The target is a bacterial transcriptional regulator of the AraC family, or possibly one domain of it. Its site combines an exposed loop, the face of a nearby helix and, at the edge, a helix closer to the C-terminus. All structures and binding outcomes here come from computation, not measurement.

Target sequence: MSHLSPVIYGRQFRSGFTVLPRHRHGDSYLALVLSGGYEEAGDGGRHRVRPGQVVMHGAFEAHLNRYDAKGSEVLDLALPSWMELSTALMQAPDPDTAVRLAERDPNEALAFLLATMKPQSPQFIDWPDELAHAMVRDPHLRLQDWARERQLADATISRGFRQVFGIAPSAYRAQLKGRLAWRQAAGGRETLSSIAACAGFCDQAHMTHTVRAVTGRTPGAWRRHVK

Starting design, a 90-residue minibinder: MKEDEVEKLLDKLPDIIEEYRKKTKEELIEDIDETLEKFEKIMDELRKIANQENKLRMLKLLFKLWLLAPKDEREKIDEEAKKIFKGFRR

Predicted starting complex, target first:
Amino acid sequence: MSHLSPVIYGRQFRSGFTVLPRHRHGDSYLALVLSGGYEEAGDGGRHRVRPGQVVMHGAFEAHLNRYDAKGSEVLDLALPSWMELSTALMQAPDPDTAVRLAERDPNEALAFLLATMKPQSPQFIDWPDELAHAMVRDPHLRLQDWARERQLADATISRGFRQVFGIAPSAYRAQLKGRLAWRQAAGGRETLSSIAACAGFCDQAHMTHTVRAVTGRTPGAWRRHVK
Amino acid sequence: MKEDEVEKLLDKLPDIIEEYRKKTKEELIEDIDETLEKFEKIMDELRKIANQENKLRMLKLLFKLWLLAPKDEREKIDEEAKKIFKGFRR
């Protein structure tokens, strides 16, 4: 079940061993880990996030978090909605300064982090991570063919992917396509039928249903509503 | 090559940001449309040839302008940014 809750900005605490099920927000934001840590699995892949590291989240990007035994303290900062890069793990070399700036003005902390943080390499290369990447790269990916190539049974794919990402592979792909279509409808000039074809939908009606499921509005509403 | 062209275009944006930064509070409101128009022209050319590394540089520069803009005018920048950065998925 899709879950559209607002981001609560600032310093946040999560209890140890908590699993925060797959969820999404309408806001773009980043999370700087101050203590503890967690594993995140979502639309931007899977990351182990440790103190001093940052994950960027775009609007309607979905993810699941598994918190370490000690839990985690994070600093959540709002991003402008247009600051959507692929989710990437970043290293912040001076998180204490970011915290001090955020107490004064969160936008100063954000400017500081953007100026100083550096990309980190991907950490996970297991088959669920490969499948997630393959679905991002190819909206027309046939899951049965992918599984056969790797000599994995369909049931293994479904259960193993769900264990990591908290969602079945076909639903994950549908949500990725819907999010892509939403970005193009809201931010671009392409016809909705062209967007449906590019995003890998068989028709515009299916795209409309999926975008509404992911974002709460139709692609047409997003195009009209963007002022 | 294209890397040289990208760098030349990126180098124009700080001057626009600095000119805007020096304006009075009233001028920040009055001149945002003109400033954004100048910024947009350069951003449009950049998005045609930019890669993911350049996308981050473009985002940082646009955010600097966004911070300078009066809060009530930031929606204009938000709307324009959505158009510029669509398709930077790869």

The binder's third helix begins against the target's loop around Trp82 and Leu85 and the helix running through Asn107 to Leu114. Its fourth helix also meets Trp82. Every edit is to the binder and is made on the best design so far.

## Trial 1: Positions 63 and 79

After Phe63Ile + Glu79Ile, the binder is predicted to lose much of its affinity. Phe63, in the third helix, lies among the target's Pro80, Trp82, Met83, Leu110, Ala111 and Leu114, while Glu79, in the fourth, only grazes Lys227. The variant has no reliable placement. Losing the central ring is the likelier cause, though this trial cannot separate the edits.

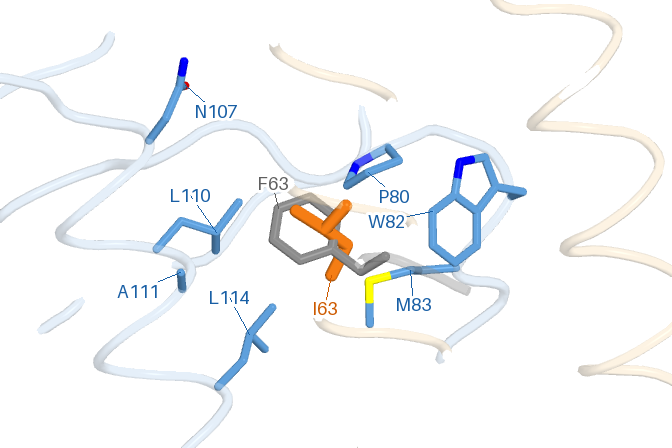
Phe63Ile near target Trp82, Met83 and Leu114, with the old side chain gray, the new one orange and target residues blue. Throughout, dashed lines are the polar contacts of just the one model drawn; the text goes by what most predictions agree on, which may be fewer bonds.

## Trial 2: Position 62

Prediction places Leu62Lys far below the best design so far. Leu62, in the third helix, rests against the target's Trp82, and with lysine no convincing complex forms in the model. A charge is probably costly where a nonpolar chain covers the indole ring.

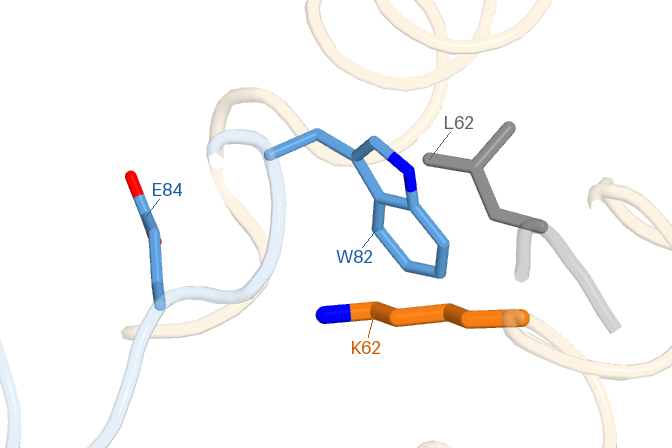
Leu62Lys beside target Trp82 and Glu84.

## Trial 3: Position 79

With Glu79Val in place, predicted binding stays about level, and the edit is not kept. Valine gives up the faint touch on the target's Lys227 and finds no lasting partner. Tolerance of a branched, nonpolar residue here points further toward position 63 as the problem in trial 1.

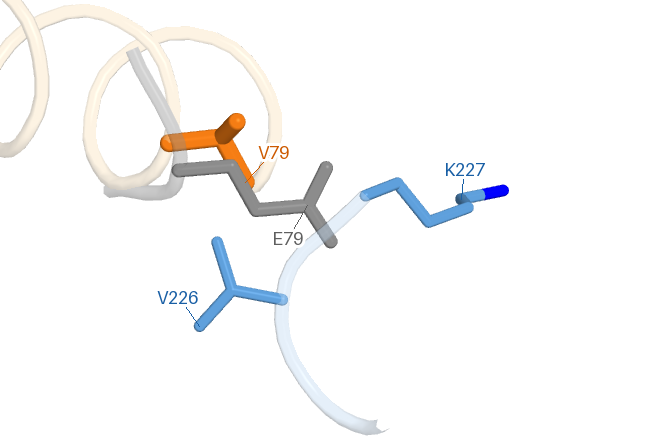
Glu79Val near target Val226 and Lys227.

## Trial 4: Position 78

Asp78Asn is expected to greatly underperform the best design so far. Asp78, in the fourth helix, lies against the target's Trp82 and hydrogen-bonds to it, whereas the variant cannot be placed with confidence. Asparagine is similar in size but neutral, so the carboxylate, a stronger hydrogen-bond acceptor, appears to matter.

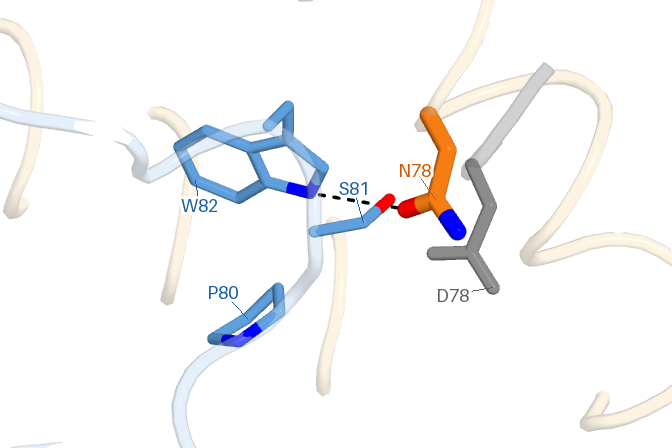
Asp78Asn beside target Pro80, Ser81 and Trp82.

## Trial 5: Position 63

Following Phe63His, the modelled complex is more stable, and the edit is carried forward. Histidine keeps the target's Pro80, Met83, Leu110 and Ala111 but leaves Trp82 and Leu114. Binder Leu67 gains target Glu108, while binder Leu56 and Leu59 lose Leu85 and Trp66 loses Trp82. These contacts do not explain the gain, though a smaller, more polar ring may suit a spot near the target's backbone.

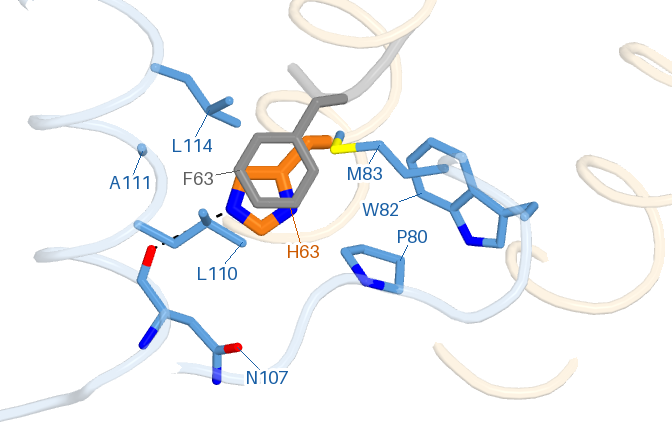
Phe63His among target Pro80, Met83, Leu110 and Ala111.

## Trial 6: Position 63

With His63Leu, the complex seems far more loosely bound in prediction. Histidine's fit against the target's Pro80, Met83, Leu110 and Ala111 gives way to no dependable arrangement. Since phenylalanine and histidine both serve, and leucine and the isoleucine-bearing variant fare badly, a flat ring seems more important than hydrophobicity.

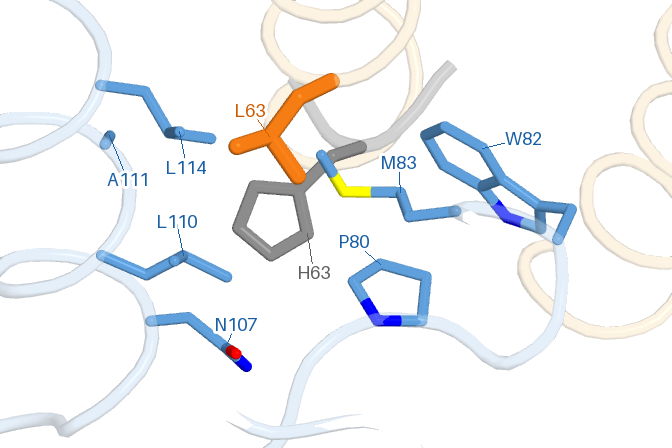
His63Leu among target Pro80, Met83, Leu110 and Ala111.

## Trial 7: Position 83

After Lys83Arg, the binder should have about the same affinity as the best design so far, which stands. Neither side chain holds a contact from this fourth-helix position, and the charge is preserved. Binder Phe85 slips off the target's Trp82 at no evident cost.

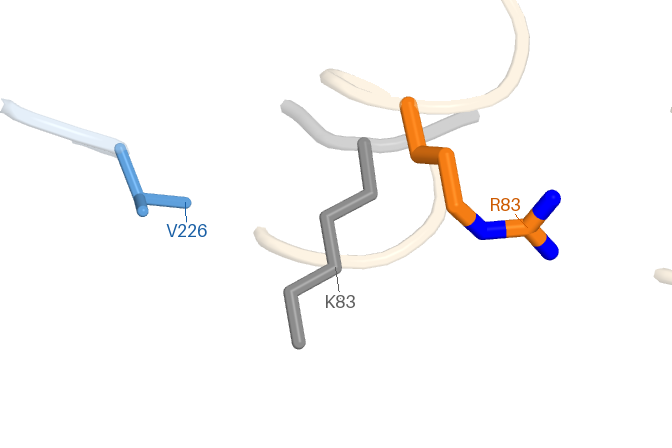
Lys83Arg near target Val226.

## Trial 8: Position 78

Asp78Ala comes out far below the best design so far in predicted affinity. Alanine still touches the target's Trp82 but cannot hydrogen-bond through its side chain. Binder Leu59 and His63 gain packing, while Leu67 and Phe85 lose some. Together with the asparagine result, this suggests that contact alone cannot replace the charged acceptor.

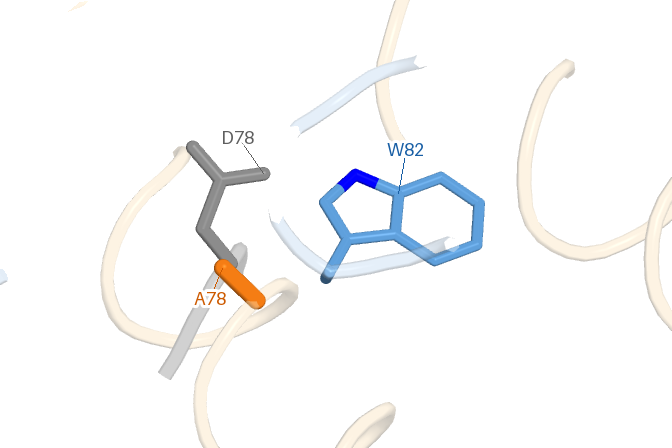
Asp78Ala beside target Trp82, with the old binder laid onto the new pose.

## Trial 9: Position 59

With Leu59Tyr in place, computed binding is essentially unchanged, and leucine stays. Leu59, in the third helix, covers the target's Trp82 and Met83. Tyrosine adds Glu84 and Leu85, with a hydrogen bond to the Glu84 backbone, but binder His63 loses Met83. There is evidently room for a ring, although the added contacts bring no net benefit.

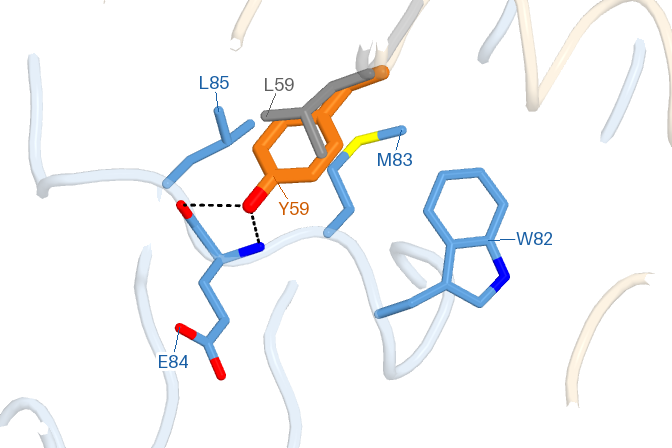
Leu59Tyr along target Trp82, Met83, Glu84 and Leu85.

## Trial 10: Position 62

Leu62Met is predicted to outperform the best design so far and is carried forward. Both side chains lie against the target's Trp82, so no new partner explains the gain. Methionine's flexible, sulfur-containing chain may fit the indole more closely, without the charge that lysine brings.

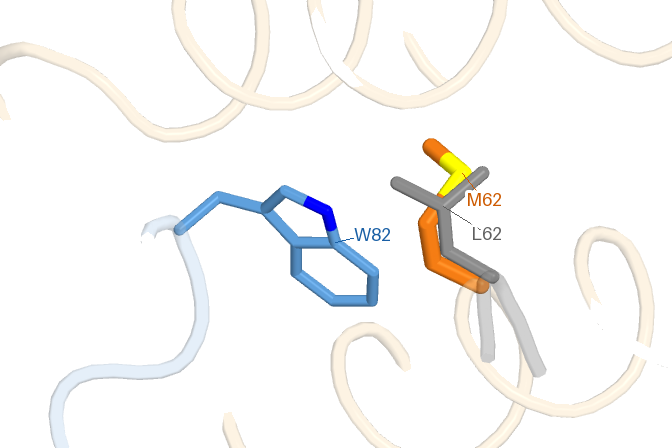
Leu62Met beside target Trp82.

## Trial 11: Position 72

Following Asp72Glu, the complex is computed to be less stable. Neither acid, early in the fourth helix, engages the target. Binder Lys60 loses its hydrogen bond to the target's Leu114 backbone, while Lys55 gains one to the Glu84 backbone and Leu56 and Leu59 regain Leu85. The effect appears indirect, and this exchange does not clearly account for it.

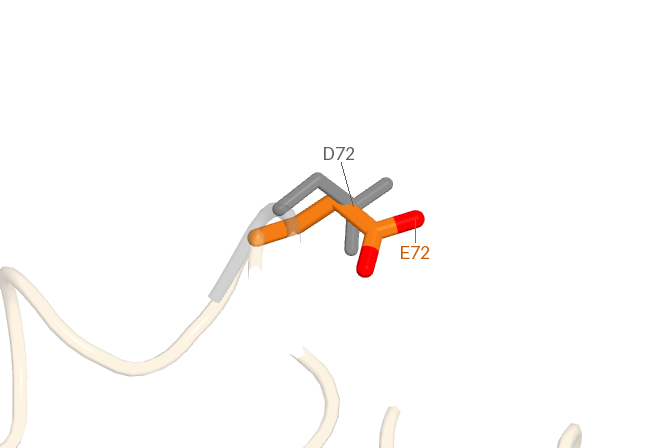
Asp72Glu, with no target residue close enough to draw.

## Trial 12: Positions 60 and 90

With Lys60Tyr + Arg90Gln, the modelled complex seems more tightly bound, and both edits are carried forward. In the third helix, Tyr60 trades lysine's hydrogen bond to the target's Leu114 backbone for packing across Ala111, Leu114 and Ala115, a nonpolar patch suited to a ring. At the binder's end, Arg90 has no stable partner, whereas the Gln90 backbone hydrogen-bonds to target Ser86.

The binder also shifts: its Gln52 bonds to Ser86, its Lys55 and Leu56 meet Leu85, and its Leu67 leaves Glu108. Neither edit can be credited alone.

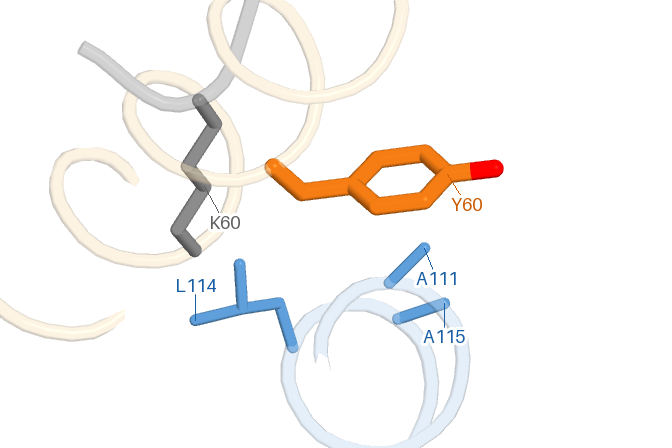
Lys60Tyr against target Ala111, Leu114 and Ala115.

## Trial 13: Positions 2 and 21

After Lys2Asp + Arg21Lys, the binder shows a large predicted loss in affinity. Both positions are in the first helix, out of contact before and after. Binder His63 gains target Asn107, but Gln52, Lys55 and Leu56 release Ser86 and Leu85. The altered charge or internal packing may disturb the binder's seating, but the cause is unresolved.

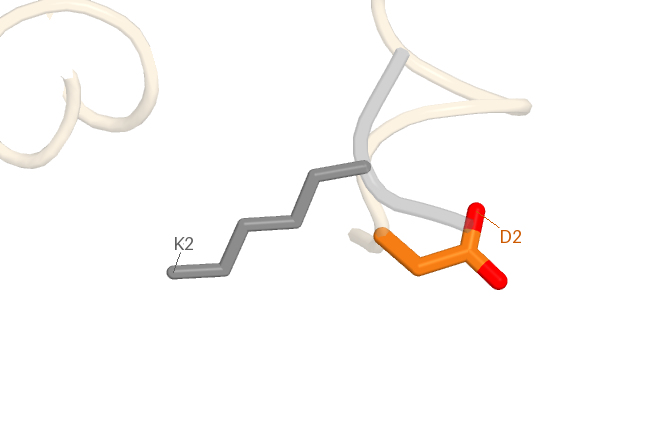
Lys2Asp, with no target residue close enough to draw.

## Trial 14: Position 23

Modelling puts Lys23Met far below the best design so far. Neither residue reaches the target from this binder loop. Again binder His63 gains Asn107 and Gln52 loses its bond to Ser86, changes that seem too modest to explain so large a drop.

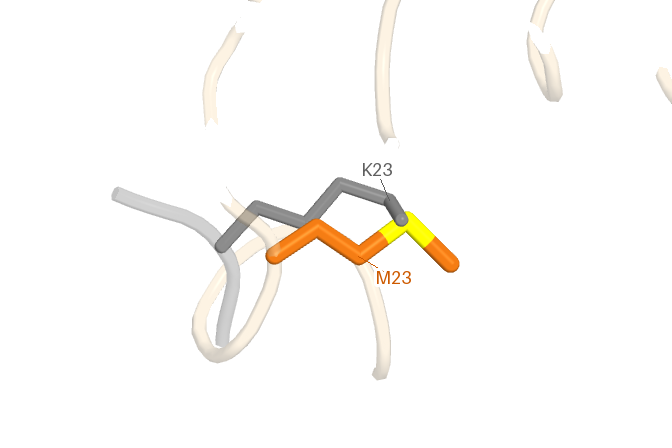
Lys23Met, with no target residue close enough to draw.

## Trial 15: Position 66

With Trp66Ile in place, predicted binding falls sharply. Trp66, in the third helix, leans on the target's Asn107, while isoleucine touches Trp82 instead. Binder His63 picks up both, and Lys86 packs against Gly187, but Gln52, Lys55 and Leu56 lose Ser86 and Leu85. The bulky indole may brace the helix so that its other end reaches the target's loop.

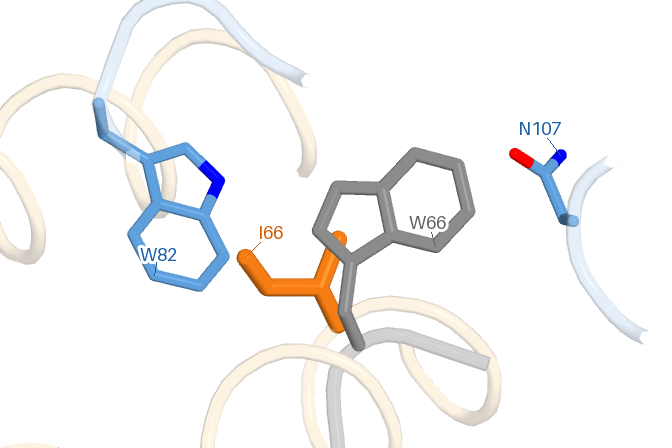
Trp66Ile near target Trp82 and Asn107.

## Trial 16: Positions 85 and 86

Phe85Met + Lys86Phe is expected to underperform the best design so far. At the end of the fourth helix, Met85 retains phenylalanine's contact with the target's Trp82 and adds a backbone hydrogen bond to Arg183. Phe86 replaces lysine's bond to the Gly187 backbone with packing against Trp82, Trp182, Arg183 and Gly187. Binder His63 loses Met83, and Arg89 moves clear of the like-charged Arg183. The apparent gains may not repay the lost bond or ring, and either edit could be responsible.

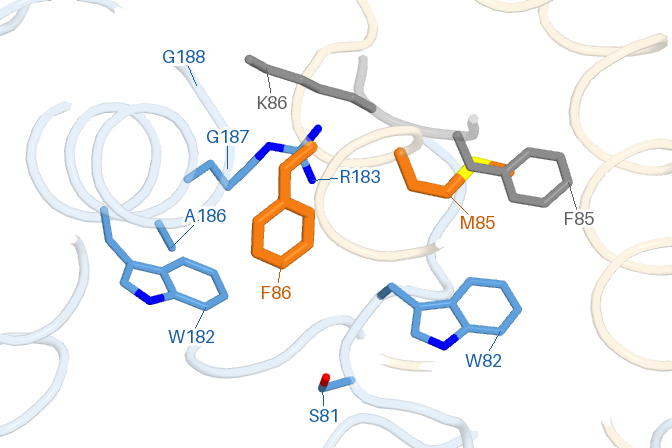
Phe85Met + Lys86Phe near target Trp82, Trp182, Arg183 and Gly187.

## Trial 17: Position 81

Following Ala81Gly, the predicted complex is about equally stable, and the edit is not kept. Without alanine's methyl group, this fourth-helix position only brushes the target's Trp82, and binder Lys82 loses that residue too. A new salt bridge from binder Arg89 to target Glu61 may compensate.

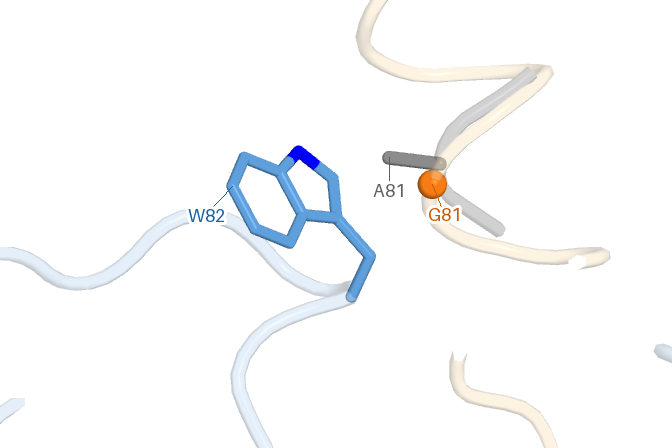
Ala81Gly beside target Trp82.

## What this target wants

The best design overall is that of trial 12, carrying Lys60Tyr + Leu62Met + Phe63His + Arg90Gln. It is predicted to bind far better than the start, with a confidently modelled interface.

Final design: MKEDEVEKLLDKLPDIIEEYRKKTKEELIEDIDETLEKFEKIMDELRKIANQENKLRMLYLMHKLWLLAPKDEREKIDEEAKKIFKGFRQ

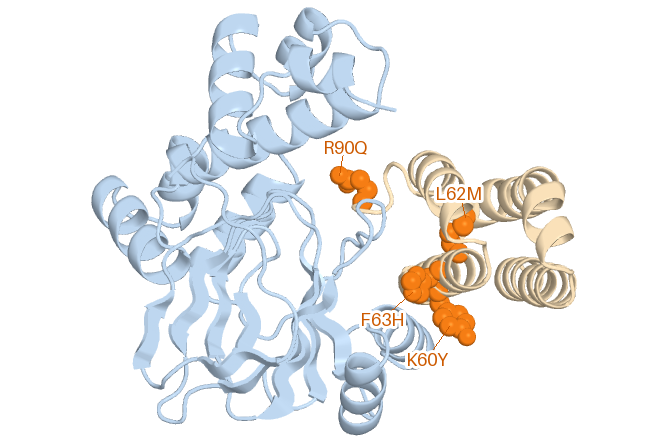
The final complex, with the target pale blue, the binder pale orange and side chains that differ from the start as orange spheres.

The predictions favor surrounding the target's Trp82 with nonpolar side chains and a charged acceptor. On the binder, that means methionine ahead of leucine at 62, leucine or tyrosine at 59, and aspartate at 78, with Ala81, Lys82 and Phe85 completing the enclosure.

Along the target's helix, they favor rings. Binder His63 lies among Met83, Leu110, Ala111 and Leu114, and in the final model hydrogen-bonds to the Asn107 backbone. Trp66 leans on Asn107, and Tyr60, tested only together with Gln90, covers Ala111, Leu114 and Ala115. The hold of binder Gln52, Lys55 and Leu56 on the target's Ser86 and Leu85 also seems worth preserving, since it weakens in several variants with large predicted losses.

The predictions argue against lysine at binder position 62, branched aliphatic chains at 63 or 66, and neutral replacements at 78. Positions 79, 81 and 83 tolerate the edits tried. Added contacts alone do not ensure better predicted binding, and even edits away from the interface can be costly.